# Nanobody swaps against an AsnC/Lrp ligand-binding domain

The target is the transcription regulator AsnC/Lrp ligand binding domain-containing protein from Candidatus Bathyarchaeota.

Target sequence: MEQALILGKISHRVPKDIINKFRKIRGVSEANLIFGPYDFYATIQTETKERMGDIAFQIRSIEGVLDSLTCYVVSFSDIRPEATGSGIE

Starting nanobody, numbered sequentially along its chain: DVQLVESGGGLVQAGGSLGLSCAASGTNDGLRPTGWYRQAPGKQREMVATSFTDGSTKYADSAKGRFTISRDNAKNTVYLQMNSLKPEDTAVYYCNYFTFAPGEPDKSYWGQGTQVTVSS

This is the structural model for those sequences.
């Protein structure tokens, strides 16, 4: 199970249903508008990191999406292998 | 970075067929979604066909049943076989390669395009 967070920007004149379009993409578990440096987020769950790219591409391809940033969800052991051996098990 | 070179465009009679190819260089070894777009004079660029990393494909309604996207991952090349061509298929065809990396904006790479002209 691979997980990611996508943050993105949308144009001023997007359709009201843009968030529903994100939610219809297989692999998107949650999506909402937000107020901040980005305009929306979407969470992704999928089988592989490569499939994660397919989903990110589908989101970015929806009309009105201006930009996106994809962040992998990682475990602590993925970034600090020695910590896993010494600190967790 | 990724560089894309489209080829295979040209002039073809209506009802004819044409095969496009797009060679990518500078890619990493991971699979990425890739596809074909087109832009006719005075129109916005539109998706024609997409090849996803799991082997699935998506086509625009205008291309379904006539166009086939395929790829050769060993050659980093994506193809578009276009059959039963119509004058409304006349456009510049672009290939697209999508990448992303943690902490960086997601990127689409585009080639310079190849002209397809379908005469009636």
């Amino acid at each position: 199970m691979e997980q990611a967070l996508i943050l993105g920007k949308i144009s001023h004149r997007v359709p009201k249903d843009i968030i529903n379009k994100f939610r219809k993409i297989r692999g998107v578990s949650e999506a909402n508008l937000i107020f901040g440096p980005y305009d929306f987020y979407a969470t992704i769950q999928t089988e592989t990191k490569e499939r994660m790219g397919d989903i990110a591409f589908q989101i970015r391809s929806i009309e009105g999406v201006l930009d996106s940033l994809t962040c992998y969800v990682v475990s602590f052991s993925d970034i600090r292998p020695e910590a896993t051996g010494s600190g967790i098990e | 970075d990724v560089q894309l070179v489209e080829s295979g465009g040209g002039l073809v009679q209506a009802g004819g067929s044409l095969g496009l190819s797009c060679a990518a260089s500078g890619t990493n070894d991971g699979l990425r979604p890739t596809g074909w777009y087109r832009q006719a004079p005075g129109k916005q660029r539109e998706m024609v066909a997409t090849s996803f990393t799991d082997g699935s494909t998506k086509y625009a309604d205008s291309a379904k049943g006539r166009f086939t996207i395929s790829r050769d991952n060993a050659k980093n090349t994506v193809y578009l076989q276009m059959n039963s061509l119509k004058p409304e298929d006349t456009a510049v065809y672009y290939c697209n390669y999508f990448t992303f990396a943690p902490g960086e904006p997601d990127k689409s790479y585009w080639g310079q395009g190849t002209q397809v002209t379908v005469s009636s």

Structures and outcomes here are all computed, not measured, and the predicted effects on binding may be wrong.

## F100A and P105R

My guess is that F100A with P105R strengthens binding. Both positions sit in CDR3. Phe100 packs against the target's Met52, Gly53, Thr70 and Tyr72; Ala100 keeps only Thr70, but its backbone now hydrogen-bonds to Tyr72. Pro105 has only marginal contact with the target, whereas Arg105 forms a salt bridge with Asp67. That new charge pairing is a likely contributor, though the two swaps are not separated. Both carry forward.

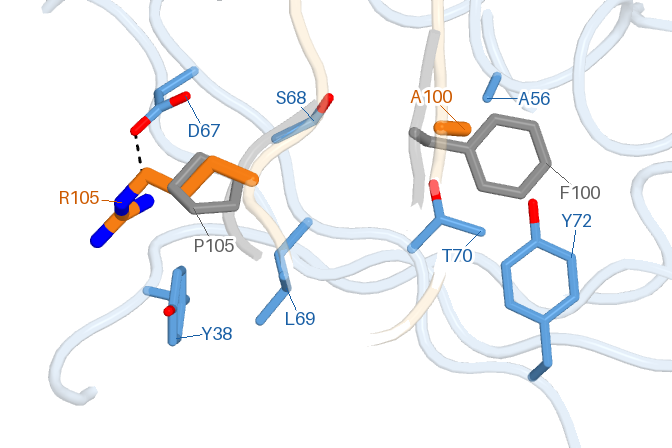
F100A and P105R near the target's Tyr38, Asp67, Thr70 and Tyr72, with the old side chains gray, the new ones orange and the target's residues blue. Dashes in these pictures mark polar contacts in a single prediction; the discussion ignores those that don't recur across predictions.

## F52L and A101P

In comparison to the running best, the binder carrying F52L and A101P shows a gain in predicted affinity for the target. In CDR2, Leu52 packs on the same target residues as Phe52 did: Asp54, Phe57 and Gln58. In CDR3, residue 101 only grazes Tyr72 before and after. Pro33 even loses its packing on Gly53, so the contacts don't explain the gain. Proline's rigidity may steady the loop, but that is an inference. Both swaps carry forward.

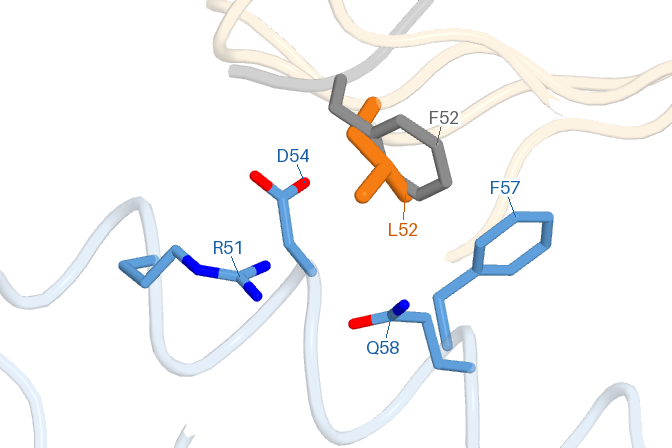
F52L beside the target's Arg51, Asp54, Phe57 and Gln58.

## L52F and D106H

Against the running best, L52F with D106H is predicted to leave the binder a far poorer binder. Phe52 returns to the same three neighbors as Leu52. In CDR3, Asp106 hydrogen-bonds to the target's Ser68 and Thr70 through both its side chain and its backbone. His106 keeps those bonds in the model and adds packing on Ile6 and Ala56, while Ala100 loses its backbone bond to Tyr72. The contacts don't account for so large a drop; the loss of aspartate's negative charge may matter. Neither swap is kept.

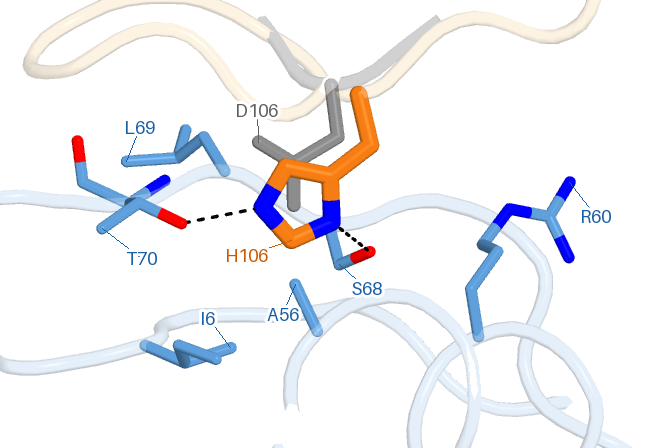
D106H among the target's Ile6, Ala56, Ser68, Leu69 and Thr70.

## D106L

My guess is that D106L weakens binding sharply. This swap stands alone, so the predicted loss belongs to position 106. Asp106 uses its side chain to hydrogen-bond with Ser68 and Thr70 on the target. Leucine has no polar group to replace those bonds, which probably explains much of the loss. The model doesn't settle on a trustworthy placement for Leu106, so its new contacts can't be read. Asp106 stays.

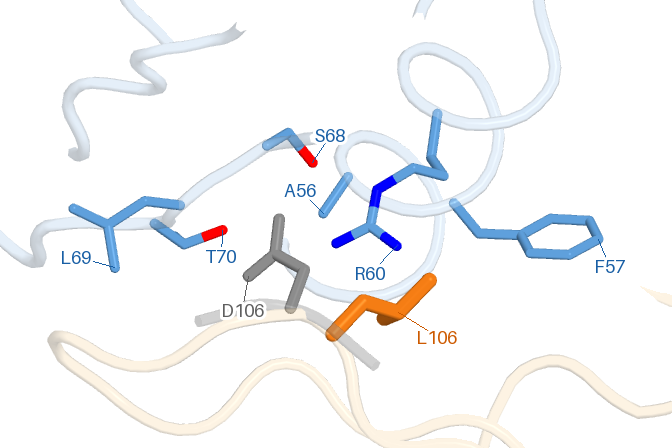
D106L beside the target's Ser68, Leu69 and Thr70.

## P33L and F98Y

In comparison to the running best, the binder carrying P33L and F98Y shows a loss of predicted affinity for the target. Leu33, in CDR1, packs on Gly53, Asp54 and Phe57, one more residue than Pro33 reaches. Tyr98, in CDR3, touches the same Ala56, Phe57 and Arg60 as Phe98. The losses appear in CDR2, where Leu52 and Thr53 no longer pack on the target's Asp54. Tyrosine's added hydroxyl may suit this mostly greasy contact less well, but the pair can't be separated. Neither swap is kept.

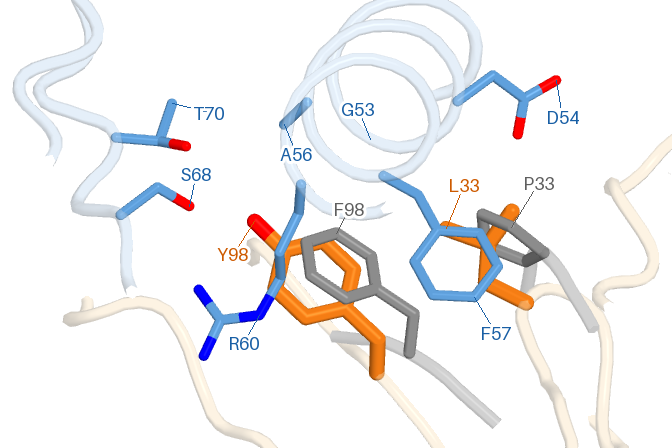
P33L and F98Y near the target's Asp54, Ala56, Phe57 and Arg60.

## F98I

Against the running best, F98I is predicted to leave the binder a far poorer binder. Here position 98 is tested by itself. Phe98 lies against the target's Ala56, Phe57 and Arg60. Isoleucine is also hydrophobic, but it is smaller and has no aromatic ring, so it probably fills this contact less well. Its modelled position is too uncertain to say which contacts survive. Phe98 stays.

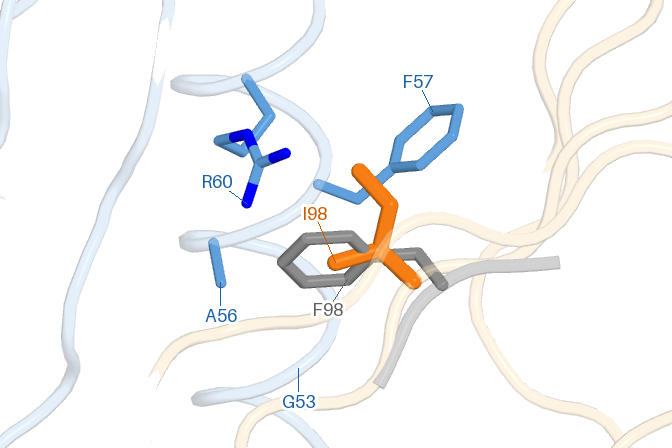
F98I against the target's Gly53, Ala56, Phe57 and Arg60.

## T34V and D106Y

My guess is that T34V with D106Y weakens binding heavily. Thr34, in CDR1, has only a light touch on the target's Phe57, so there is little contact there to lose. Asp106 has its whole hydrogen-bonding network with Ser68 and Thr70 at stake. Tyrosine is much larger and lacks the carboxylate, a likely reason for the drop, although T34V shares the trial. Neither new side chain is placed reliably. Both swaps are dropped.

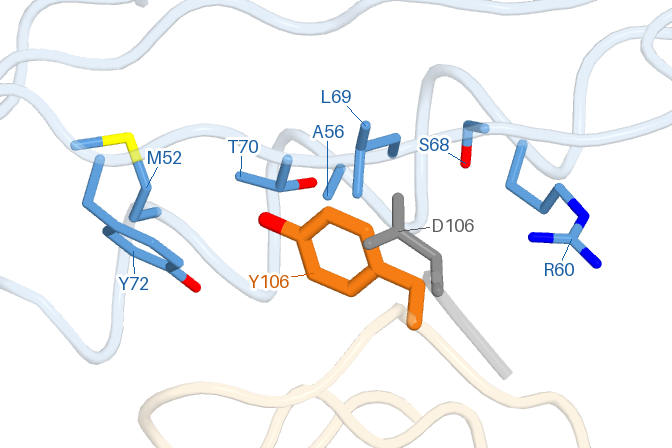
D106Y, laid onto the earlier design's pose, near the target's Arg60, Ser68, Leu69 and Thr70.

## T34I and A100L

In comparison to the running best, the binder carrying T34I and A100L shows a loss of predicted affinity for the target. Ile34 touches Phe57 as lightly as Thr34 did. Leu100 gains packing on the target's Met52, Gly53, Ala56 and Thr70, yet the backbone bond from residue 100 to Tyr72 disappears, as does Pro102's packing on Tyr72. Tyr37 gains a hydrogen bond to Ser61. Leucine's extra bulk may disturb the loop's fit around Tyr72, though T34I could contribute. Neither swap is kept.

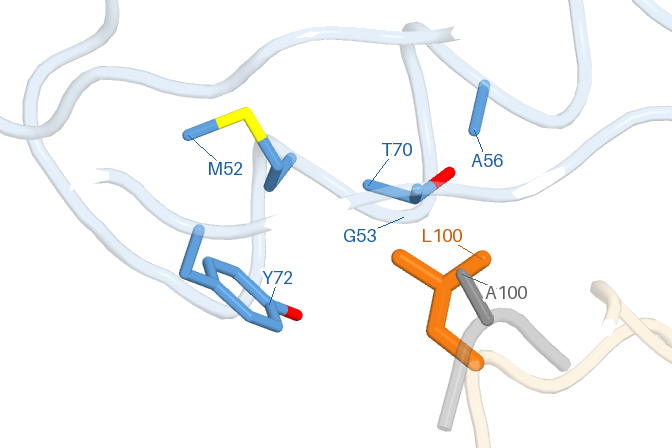
A100L near the target's Met52, Gly53, Thr70 and Tyr72.

## L52I and F98I

Against the running best, L52I with F98I is predicted to leave the binder a far poorer binder. F98I alone already gives a large predicted loss, and losing the aromatic ring is again the likely reason. Leu52 packs on the target's Asp54, Phe57 and Gln58, but what Ile52 does there is unclear, because neither new residue has a dependable position. This candidate therefore says little about L52I itself. Both swaps are dropped.

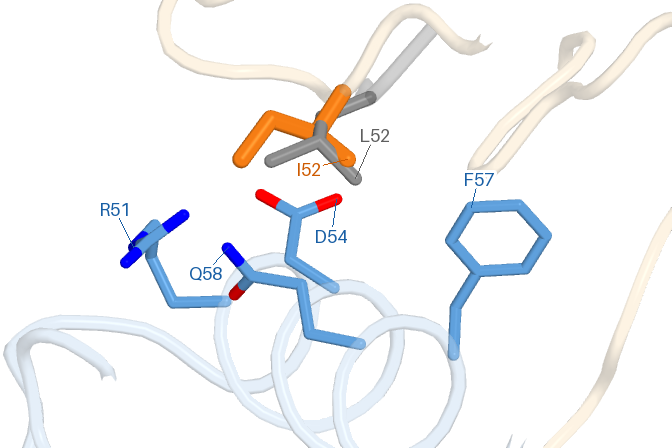
L52I beside the target's Asp54, Phe57 and Gln58.

## T53I

My guess is that T53I leaves binding about unchanged. Thr53, in CDR2, hydrogen-bonds to the target's Asp54 through its side chain and its backbone. Ile53 gives up the side-chain bond but keeps the backbone one, and it packs on Glu50 as well as Asp54. The binder's own Asp54 also gains a backbone bond to the target's Asp54. The added packing may offset the lost polar contact. With no predicted gain, Thr53 stays.

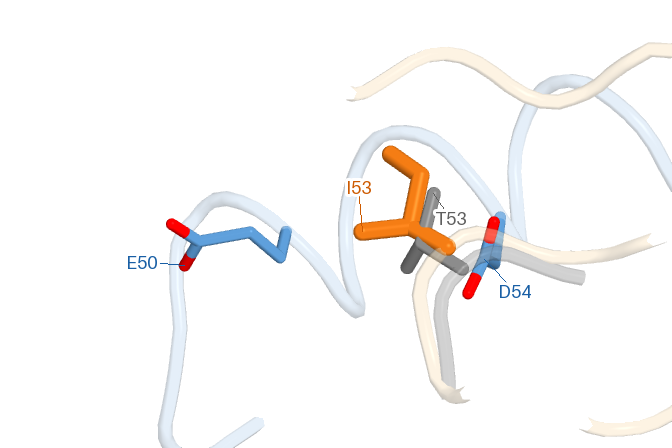
T53I beside the target's Glu50 and Asp54.

## L52M and F98L

In comparison to the running best, the binder carrying L52M and F98L shows a large loss of predicted affinity for the target. Leu98, like isoleucine, is greasy but not aromatic, so a missing ring against Ala56, Phe57 and Arg60 is the probable weakness. Met52 replaces a leucine that packs on Asp54, Phe57 and Gln58, and its share of the loss can't be isolated. The new contacts are too uncertain to interpret. Neither swap is kept.

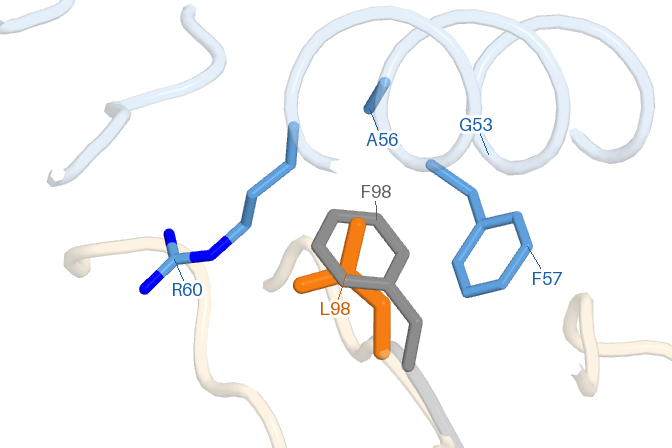
F98L against the target's Ala56, Phe57 and Arg60.

## P33T and T53G

Against the running best, P33T with T53G is predicted to leave the binder a far poorer binder. Thr33 swaps packing on the target's Asp54 for a hydrogen bond to it, and still packs on Phe57. Gly53 keeps its backbone bond to Asp54 but has no side chain to pack or bond with. Lys58 and the binder's Asp54 each gain a hydrogen bond, while Leu52 loses Gln58. The missing side chain at 53 may hurt, but these contacts don't explain the size of the drop. Both swaps are dropped.

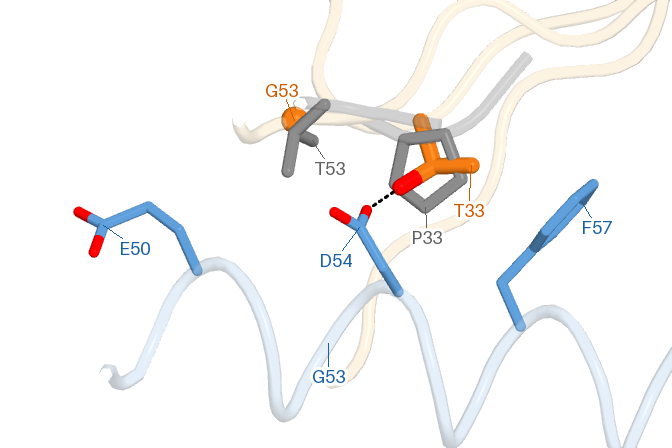
P33T and T53G near the target's Glu50, Gly53, Asp54 and Phe57.

## E104D and R105K

My guess is that E104D with R105K leaves binding about unchanged. Both CDR3 swaps preserve charge. Asp104 brushes the target's Leu69 just as Glu104 does, and Lys105 keeps the salt bridge to Asp67. Keeping a positive charge opposite Asp67 is probably what makes the exchange tolerable. Glu104 and Arg105 stay.

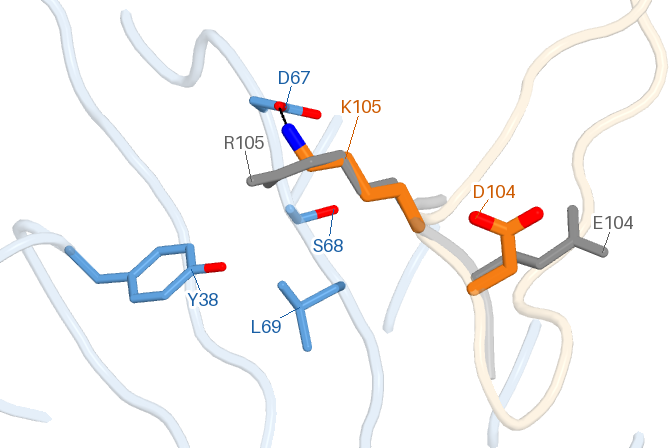
E104D and R105K near the target's Asp67, Ser68 and Leu69.

## P33M and T34Y

In comparison to the running best, the binder carrying P33M and T34Y shows about no change in predicted affinity for the target. Met33 packs on Gly53 and Phe57 but releases Asp54. Tyr34, despite its size, still only skims Phe57. Elsewhere, Tyr37 gains a hydrogen bond to Ser61 and Arg105 gains one to Tyr38. These extra bonds bring no predicted benefit, perhaps because the lost packing offsets them. Neither swap is kept.

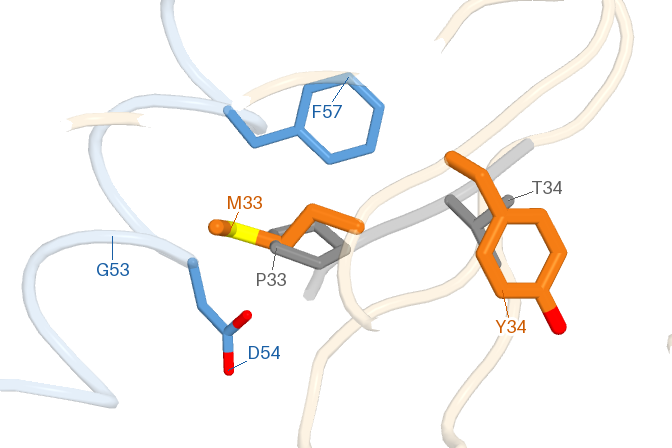
P33M and T34Y near the target's Gly53, Asp54 and Phe57.

## T53S and A100F

Against the running best, T53S with A100F is predicted to leave the binder a far poorer binder. Ser53 retains a hydroxyl but is smaller than threonine. Phe100 restores the starting residue in a CDR3 that now carries Pro101 and Arg105. Its bulk may no longer suit the loop, where Ala100 bonds to Tyr72 through its backbone. Neither new side chain is modelled reliably, and the two effects can't be divided. Both swaps are dropped.

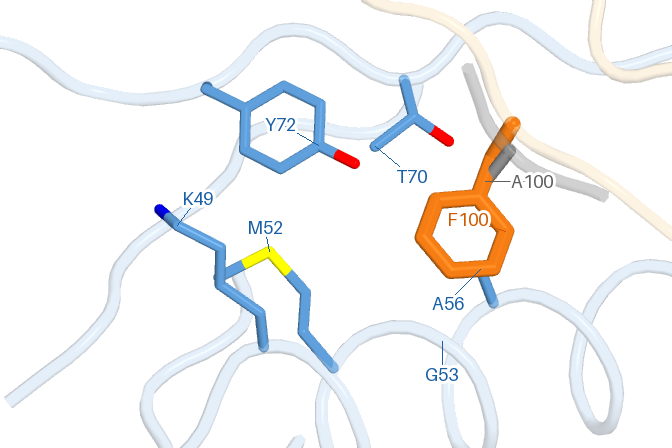
A100F near the target's Met52, Gly53, Thr70 and Tyr72.

## K58L

My guess is that K58L strengthens binding. Lys58, in CDR2, has no lasting contact with the target, while Leu58 packs on Phe57 and Gln58. A greasy side chain beside Phe57 is a plausible source of the gain. Around it, the binder's Asp54 picks up a salt bridge with Arg51 and a backbone bond to the target's Asp54, while Leu52 loses Phe57 and Thr53 loses its packing on Asp54. The swap stands alone and carries forward.

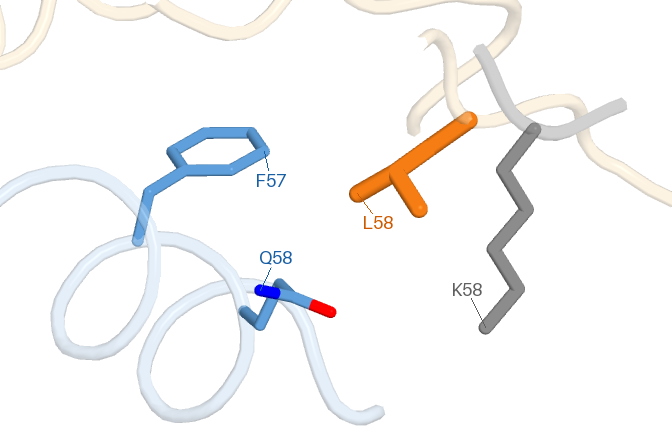
K58L beside the target's Phe57 and Gln58.

## L58H and E104Q

In comparison to the running best, the binder carrying L58H and E104Q shows a loss of predicted affinity for the target. His58 makes no settled contact, giving up leucine's packing on Phe57 and Gln58, although Leu52 regains Phe57. Gln104 still makes only faint contact, now with Leu69 and Thr70. Losing the greasy contact at 58 is the likelier cause, but E104Q can't be cleared. Neither swap is kept.

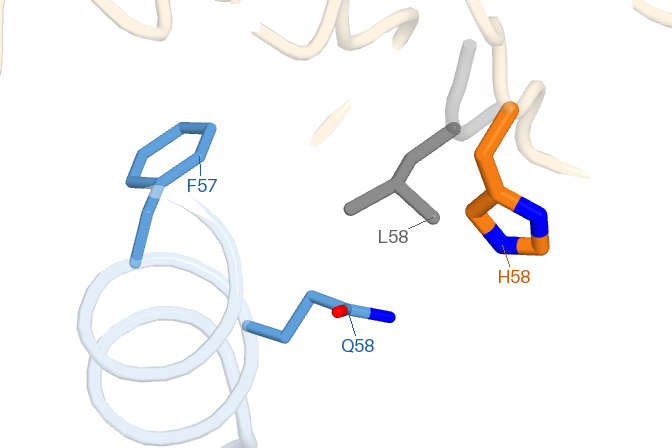
L58H beside the target's Phe57 and Gln58.

## T50I and L58D

Against the running best, T50I with L58D is predicted to leave the binder about unchanged. In CDR2, Ile50 keeps Thr50's packing on Phe57 and adds Ser61. Asp58, by contrast, makes no stable contact where Leu58 packs on Phe57 and Gln58. The larger, greasier residue at 50 may compensate for the loss at 58, but only the combined result is known. Neither swap is kept.

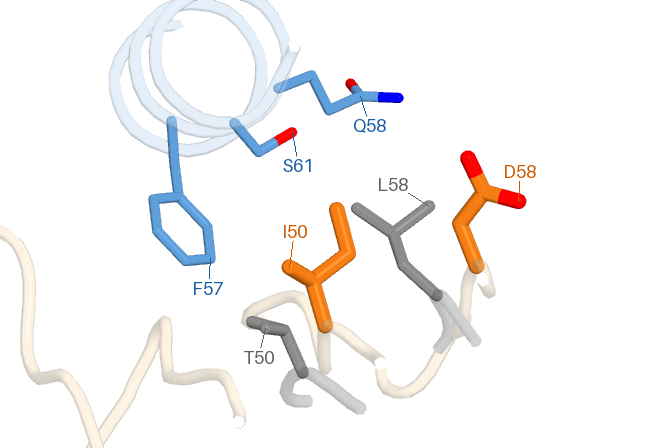
T50I and L58D near the target's Phe57, Gln58 and Ser61.

## T53R and D54F

My guess is that T53R with D54F strengthens binding. Arg53 keeps the backbone bond to the target's Asp54 but loses threonine's side-chain bond and its packing on Glu50. The binder's Asp54 has a salt bridge with Arg51 but also sits near the target's Asp54, a like charge. Phe54 removes both interactions, packs on Glu50 and Arg51, and keeps the backbone bond to Asp54. Relief of the charge repulsion may help, though the pair isn't separated. Both swaps carry forward.

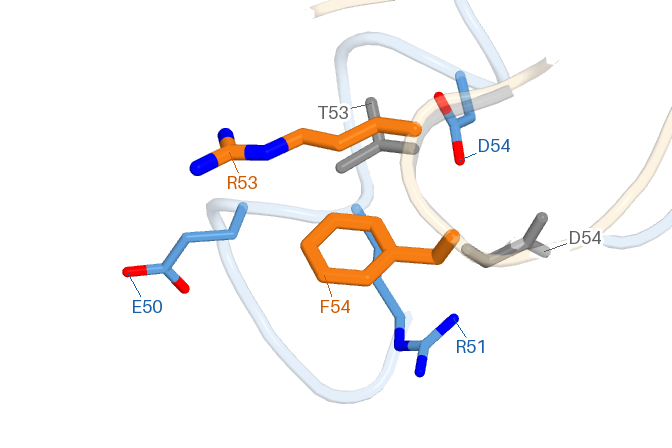
T53R and D54F near the target's Glu50, Arg51 and Asp54.

## The resulting design

The last candidate is the overall best, with a large predicted gain over the starting design. It carries F100A, P105R, F52L, A101P, K58L, T53R and D54F.

Final design: DVQLVESGGGLVQAGGSLGLSCAASGTNDGLRPTGWYRQAPGKQREMVATSLRFGSTLYADSAKGRFTISRDNAKNTVYLQMNSLKPEDTAVYYCNYFTAPPGERDKSYWGQGTQVTVSS

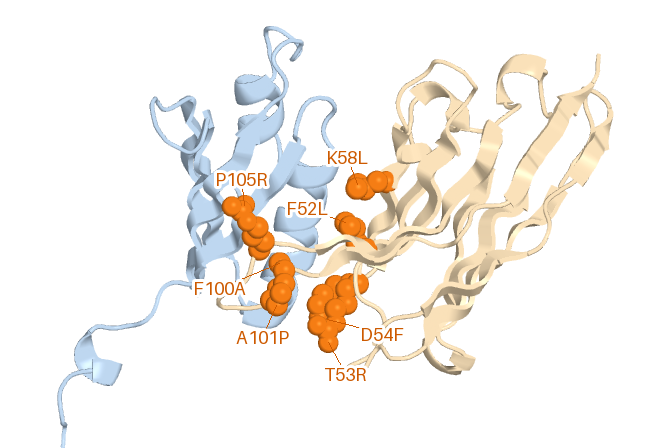
The whole final complex, with the target pale blue, the binder pale orange and the side chains that differ from the start shown as orange spheres.

## What this target wants from a binder

The predictions favor two anchors in CDR3. Position 98 wants phenylalanine against Ala56, Phe57 and Arg60: isoleucine alone costs a great deal, and every other replacement appears in a losing candidate. Position 106 wants aspartate for Ser68 and Thr70. Leucine alone fails badly, as do the candidates with histidine or tyrosine.

Around these anchors, position 105 suits a positive charge facing Asp67, with arginine and lysine looking interchangeable. Position 100 seems to prefer small alanine in the evolved loop, though both larger residues were tested alongside other swaps.

In CDR2, leucine at 58 helps by covering Phe57, but aspartate is tolerated there when isoleucine sits at 50. Leucine at 52 is a reasonable default, not a proven need. Position 53 accepts isoleucine, and arginine when paired with Phe54; glycine is best avoided, with some doubt. At 54, a greasy aromatic looks better than an acid facing the target's own Asp54.

In CDR1, position 33 packs near Phe57 but gives no clear rule, and position 34 matters little in the contacts. More contacts alone are a poor guide: several candidates gain them without any predicted benefit.